Engineer: The site on this hydrogenase maturation protease from Marinobacterium sets hydrophobic side chains among acidic and basic ones, across helices and adjoining loops. How does a minibinder cover the greasy parts while accommodating the charges?

The target sequence is: MKHDRLQIIGLGSPAGDDRLGWEVIERLEAILPETAECDLTAYDRPGAGLIKHLAEYKHCWLVDALWSADDEPGVYTRPDLETLKHARTGVAGSHGFGVADTLMLASRLGALPDSLELHCLTINSADRLGEHLSPAIDAGVDGLVKRLYQRLIQSVDHSV

The starting binder is: MTPEERREIEDAFFDWGSEKHKEFKEIMRKYSSEEEREVERQKFAGELYAEFEEKFGYVYENPEFGEEGKRLYENLHGVLKRVVR

Computed backbone of the complex, before any changes:
Amino acid sequence: MKHDRLQIIGLGSPAGDDRLGWEVIERLEAILPETAECDLTAYDRPGAGLIKHLAEYKHCWLVDALWSADDEPGVYTRPDLETLKHARTGVAGSHGFGVADTLMLASRLGALPDSLELHCLTINSADRLGEHLSPAIDAGVDGLVKRLYQRLIQSVDHSV
Amino acid sequence: MTPEERREIEDAFFDWGSEKHKEFKEIMRKYSSEEEREVERQKFAGELYAEFEEKFGYVYENPEFGEEGKRLYENLHGVLKRVVR
């Protein structure tokens, strides 16, 4: 049976700005009241393993980095699946089974949640060298955390 | 309490609490000993709770906010343990 609670998943890795999904989860977990009915989880680039987690919930938000050489880093965007087919998530040097491939497979298996939202910040993967977020991404994470917080405290009555 | 008043309080708490959590994390990074980190955690926590009361005590005490204000105060107060986790 699928859970009615909102699942919020941060996808990422320990490498520089690719941590941003994990940072969003960590900062949200530190500040959300217990009355926000959601489950927060971070995963280290799970590939197709993400499907089993998606299948357990009716509603999911995915938080991830979206690689874009042409955009300013740290820009908030909500890609749909069509946009993801032509994009890369995470670090530029990783070409594993990506988020778009995972979501397409989950769709064919009937394992997608009833509602799925993607919440992304753009990254410039050429500038990732350490374990710290760049200033632009750190600021973008702050803005995204606030956006999600506001959605969650206003969504108490959405379980109708 | 109006929806606008509630949202203003929640936004103020988010801004304050998020900044305090970042400060906490920076302090924890300064110490390699678990014993030293626990001492600093307790000190930060004491100051955090005192500051919360100074900034948000009015939410509980304002009679115009009624029971909704008291419940909001208690919900926000309950978050503080995660800010310093």

Analyst: We can compare each variant with the template, meaning the best design so far. All structures and effects on binding here are model predictions, with no experiment behind them.

Engineer: In the binder's first helix, F13 rests against the target's I31. What does F13→I do?

Analyst: It is computed to be strongly unfavorable. No reliable bound arrangement emerges, so the new contacts are unknown. Isoleucine is still hydrophobic, but it may lack the reach and broad face of an aromatic ring.

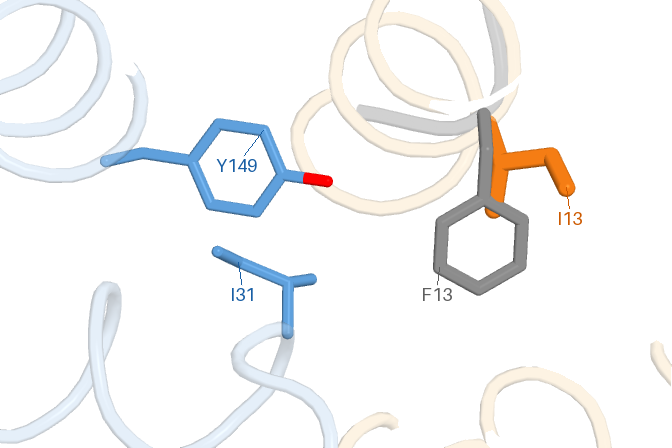
F13→I beside target I31 and Y149, with the old side chain gray, the new one orange and target residues blue. Throughout, dashed lines are the polar contacts of just the one model drawn; the discussion ignores those that don't recur across predictions.

Engineer: Binder K22 forms salt bridges with target D138 and D142, but also sits near the positive R27. How about K22→N?

Analyst: That mutation is computed to be very unfavorable, and the binder's placement becomes uncertain. A short, neutral asparagine cannot form those salt bridges, which probably outweighs any relief from repulsion.

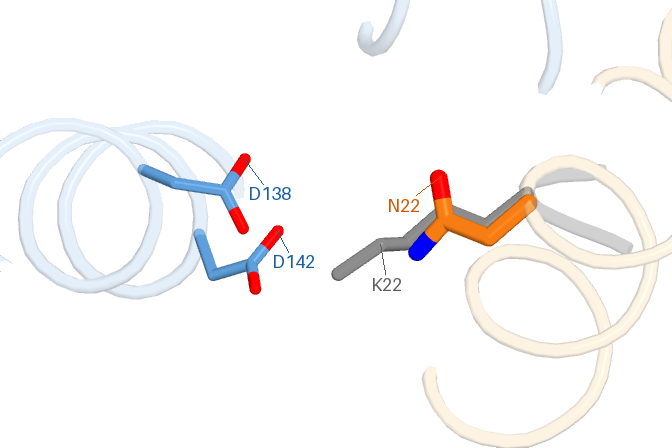
K22→N laid onto the template's pose, with target D138 and D142.

Engineer: On the binder's third helix, V79 contacts target I31 and P33. What happens with V79→M?

Analyst: The computed effect is unfavorable by a wide margin, with no well-defined complex. Methionine is longer and more flexible, and may not fit where the compact valine does.

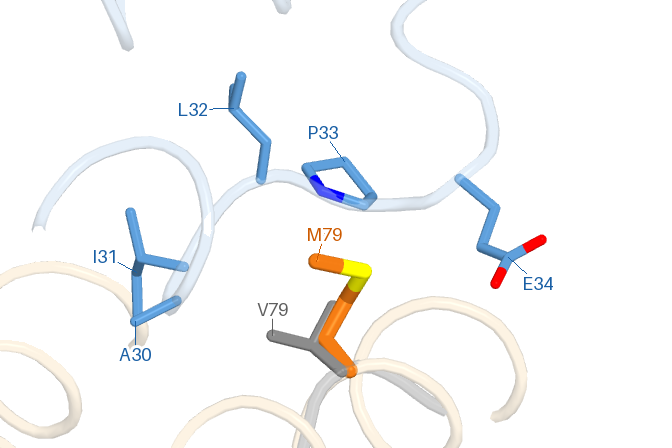
V79→M overlaid on the template's pose, near target I31 and P33.

Engineer: Binder E10 lies against target I153, and its backbone hydrogen-bonds to Y149. And E10→V?

Analyst: It is computed to be highly unfavorable, leaving the docking unresolved. Valine has the same backbone groups, so the hydrogen bond offers no direct explanation. Glutamate's shape or charge may matter.

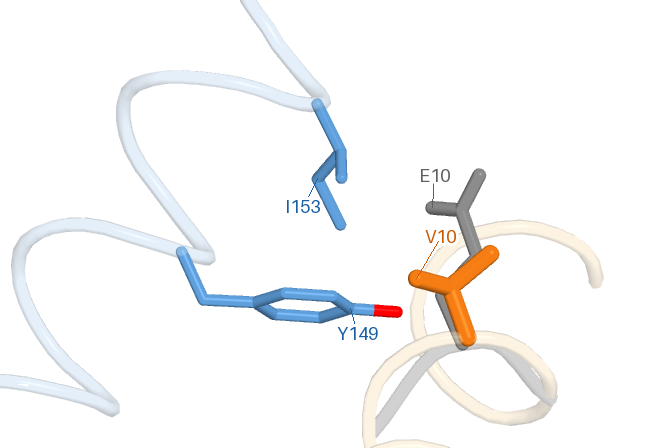
E10→V placed on the template's pose, with target Y149 and I153.

Engineer: Binder V83 only grazes target A30 and I31. What comes of V83→K?

Analyst: This variant is computed to be markedly unfavorable and has no dependable binding geometry. Perhaps a long, charged side chain is hard to accommodate beside those nonpolar residues.

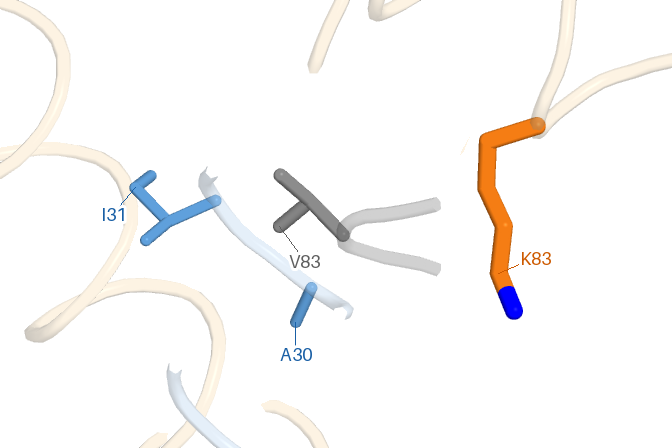
V83→K laid onto the template's pose, beside target A30 and I31.

Engineer: Back at binder F13, which leans on target I31, what about F13→W?

Analyst: That is computed to be favorable, and it becomes the template. W13 keeps the contact with I31 and adds a hydrogen bond to its backbone. The indole offers both an aromatic face and an NH donor, which plausibly explains why it fares better than phenylalanine, while isoleucine, with neither, fares worse. The gain comes despite losses elsewhere: binder D11 drops its hydrogen bond to target Q150, and binder H21 its hydrogen bond and packing with target E26.

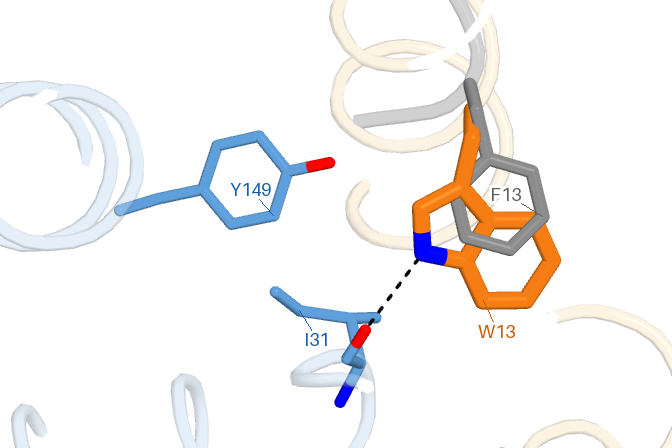
F13→W with target I31 and Y149.

Engineer: With W13 carried forward, take V79→Y, replacing the binder valine that starts out against target I31 and P33.

Analyst: The mutation is computed to be strongly unfavorable, and the binder finds no convincing position. Together with methionine, tyrosine suggests that there is little room for a larger side chain here.

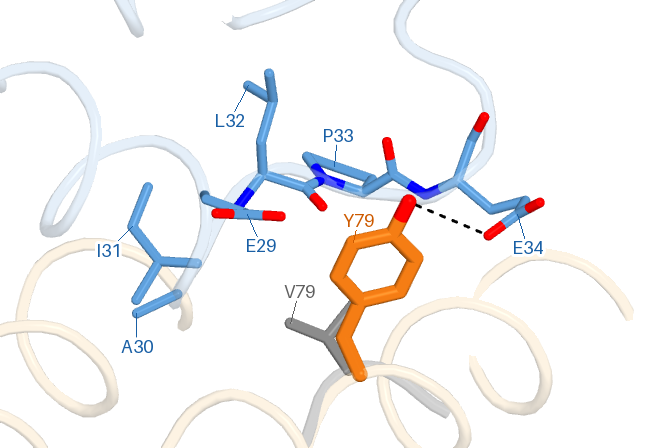
V79→Y alongside the target stretch from E29 to E34.

Engineer: Binder K25 makes a salt bridge with target E26. How does K25→H fare?

Analyst: It is computed to be very unfavorable, with no trustworthy complex to inspect. Histidine is shorter and mostly uncharged at neutral pH, so it probably cannot sustain that pairing.

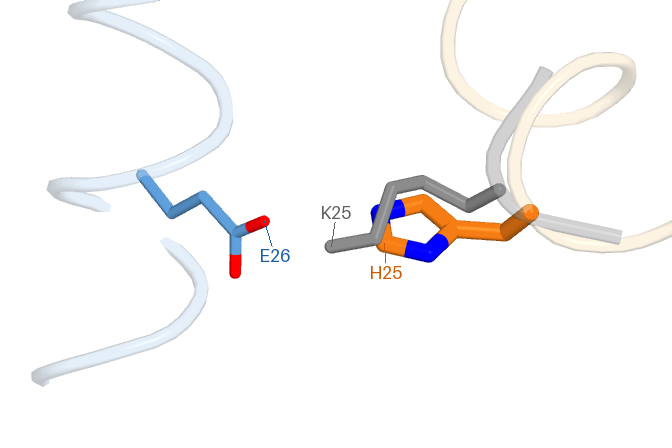
K25→H overlaid on the template's pose, with target E26.

Engineer: What about E10→L, where the binder's glutamate meets target Y149 and I153?

Analyst: Leucine is also computed to be highly unfavorable, and the binding mode is undetermined. It suits helices well, so valine's poor helix propensity cannot explain both results. Losing the polar, charged end of glutamate is a possible common cause, though the contacts show no partner for it.

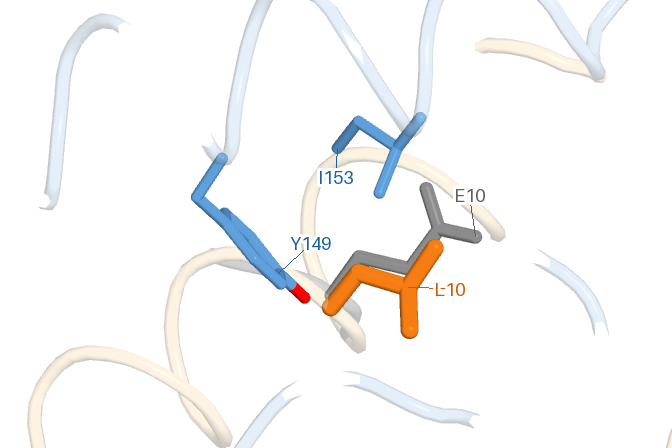
E10→L placed on the template's pose, near target Y149 and I153.

Engineer: Binder F14 nestles among target I31, V145, K146 and Y149. What does F14→E give?

Analyst: A strongly unfavorable computed result, without a settled pose. Although K146 is positive, the surroundings are largely nonpolar, and burying a carboxylate there is likely to be costly.

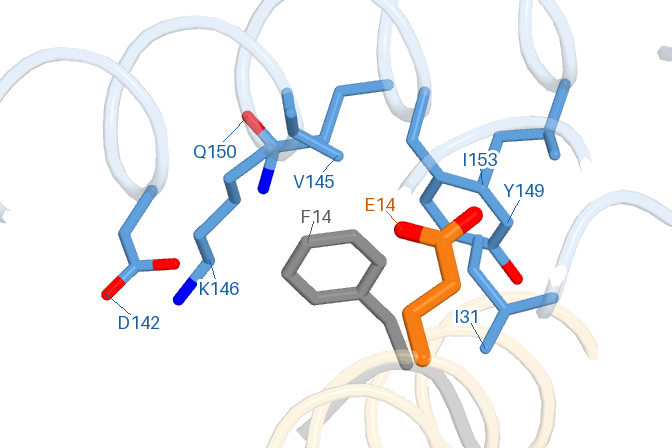
F14→E laid onto the template's pose, among target residues including I31, V145, K146 and Y149.

Engineer: And F14→I, replacing the same ring among the same neighbors?

Analyst: That too is computed to be very unfavorable, and its contacts cannot be assigned reliably. Hydrophobicity alone seems insufficient. The flat ring probably spans these target residues in a way that neither replacement can.

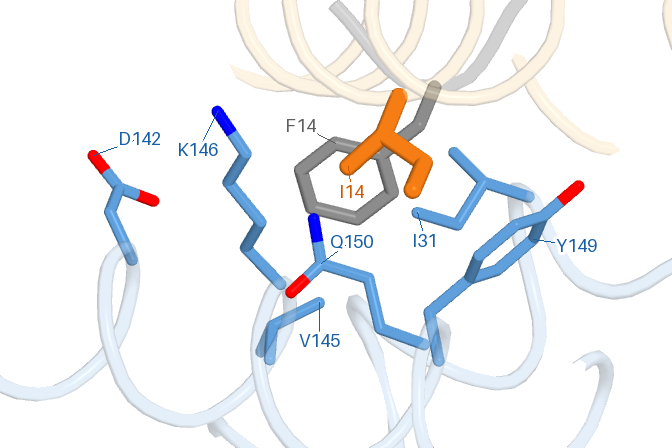
F14→I amid target residues including I31, V145, K146 and Y149.

Engineer: Binder R82 hydrogen-bonds to the backbone of target E29 and L32, lies against A30 and forms a salt bridge with E34. What follows from R82→Y?

Analyst: The variant is computed to be sharply unfavorable, with the binder's position left in doubt. Tyrosine lacks the positive charge, and its hydroxyl presumably cannot replace the several donors of a guanidinium group.

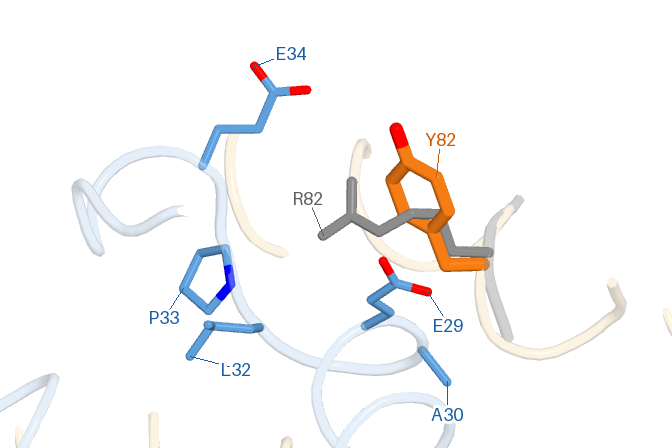
R82→Y overlaid on the template's pose, near target E29, A30, L32 and E34.

Engineer: E19, on the binder's first helix, has no consistent contact with the target. What about E19→R?

Analyst: The charge reversal is computed to be favorable, so R19 joins W13 in the template. Arginine makes no persistent contact either, so the contacts do not explain the gain. It might improve long-range attraction to the site's acidic residues, or stabilize the binder itself.

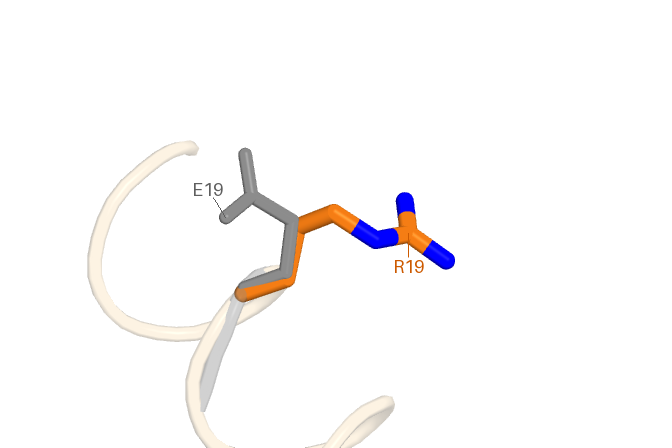
E19→R, with no target residue close enough to be drawn.

Engineer: S32 sits in a binder loop, without lasting target contact. What does S32→P do?

Analyst: It is computed to be about neutral, and the template keeps serine. Proline does not engage the target either, and the loop apparently tolerates its rigidity.

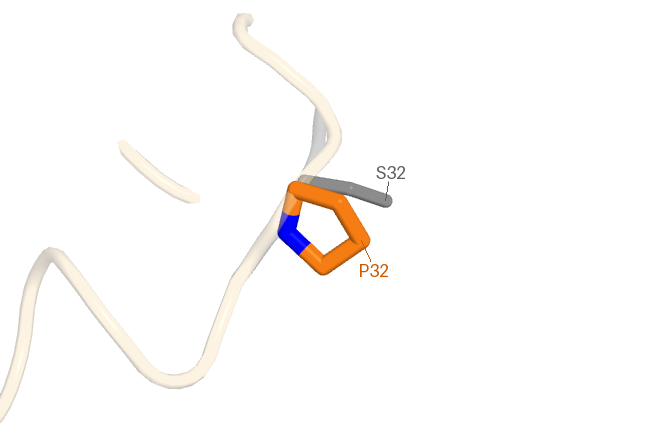
S32→P, with no target residue near enough to show.

Engineer: Consider R82→Q, at the binder arginine that reaches target E34 and the nearby backbone.

Analyst: The effect is computed to be heavily unfavorable, and no clear complex forms in the prediction. Glutamine can donate hydrogen bonds but is shorter and neutral. Taken with tyrosine, it suggests that this position depends on arginine's combination of reach, charge and donors.

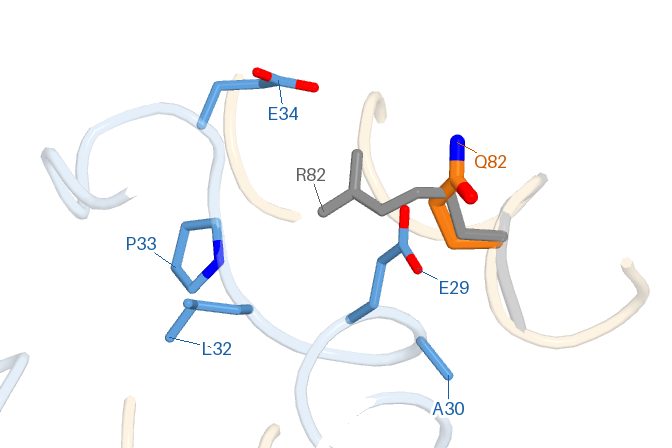
R82→Q placed on the template's pose, near target E29, A30, L32 and E34.

Engineer: Binder S18, in the first helix, just brushes target I31. How does S18→I turn out?

Analyst: It is computed to make essentially no difference and is not carried forward. I18 does settle against target R27 and I31. Binder K22 gains packing with R27, and binder K25 gains a salt bridge to target E23 and packing with E26, while binder H21 loses its packing against R27. These shifts may offset one another, so added contacts need not improve predicted binding.

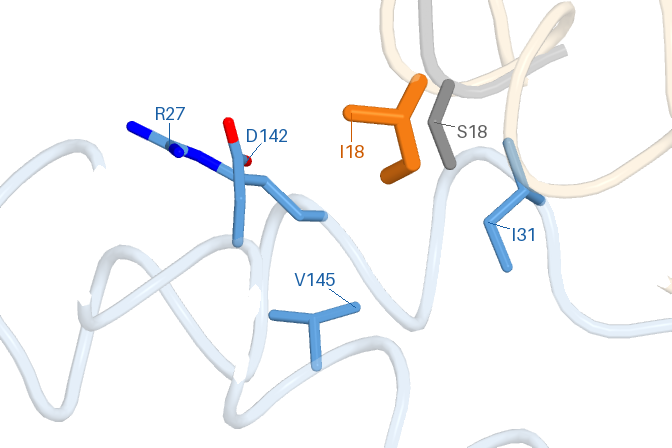
S18→I with target R27, I31, D142 and V145.

Engineer: Which design comes out best overall?

Analyst: The one carrying F13→W and E19→R. It is computed to be far more favorable than the start, and its interface is predicted with confidence.

Its sequence is: MTPEERREIEDAWFDWGSRKHKEFKEIMRKYSSEEEREVERQKFAGELYAEFEEKFGYVYENPEFGEEGKRLYENLHGVLKRVVR

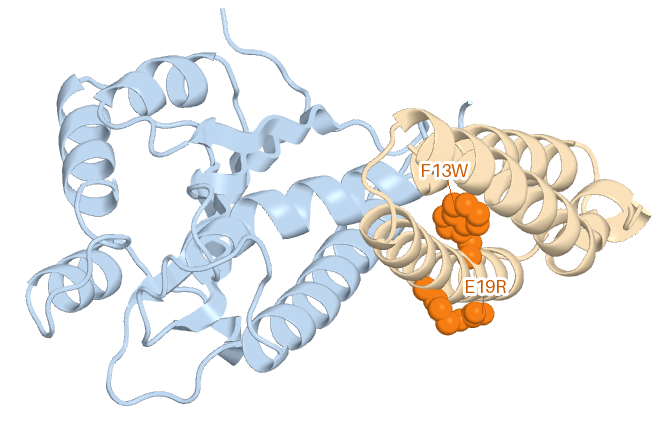
The whole final complex, with the target pale blue, the binder pale orange and the side chains from F13→W and E19→R as orange spheres.

Engineer: So what does this target want from a binder?

Analyst: The predictions favor a closely fitted hydrophobic center around target I31. Binder W13 hydrogen-bonds to that residue's backbone and, in the final design, lies against both I31 and Y149. Binder F14 supplies a ring among target I31, V145, K146 and Y149, and binder V79 adds a compact nonpolar contact.

Around that center, they favor long, positive side chains facing the target's acids: binder K22 with D138 and D142, K25 with E26, and R82 with E34 and the adjacent backbone. Binder D15 pairs with target K146, though no variant tests it. Glutamate at binder position 10 and arginine at 19 are preferred for less evident reasons.

They argue against replacing the binder's aromatics at 13 and 14 with smaller side chains, enlarging 79, making 10 hydrophobic, putting lysine at 83, or giving up the positive side chains at 22, 25 and 82.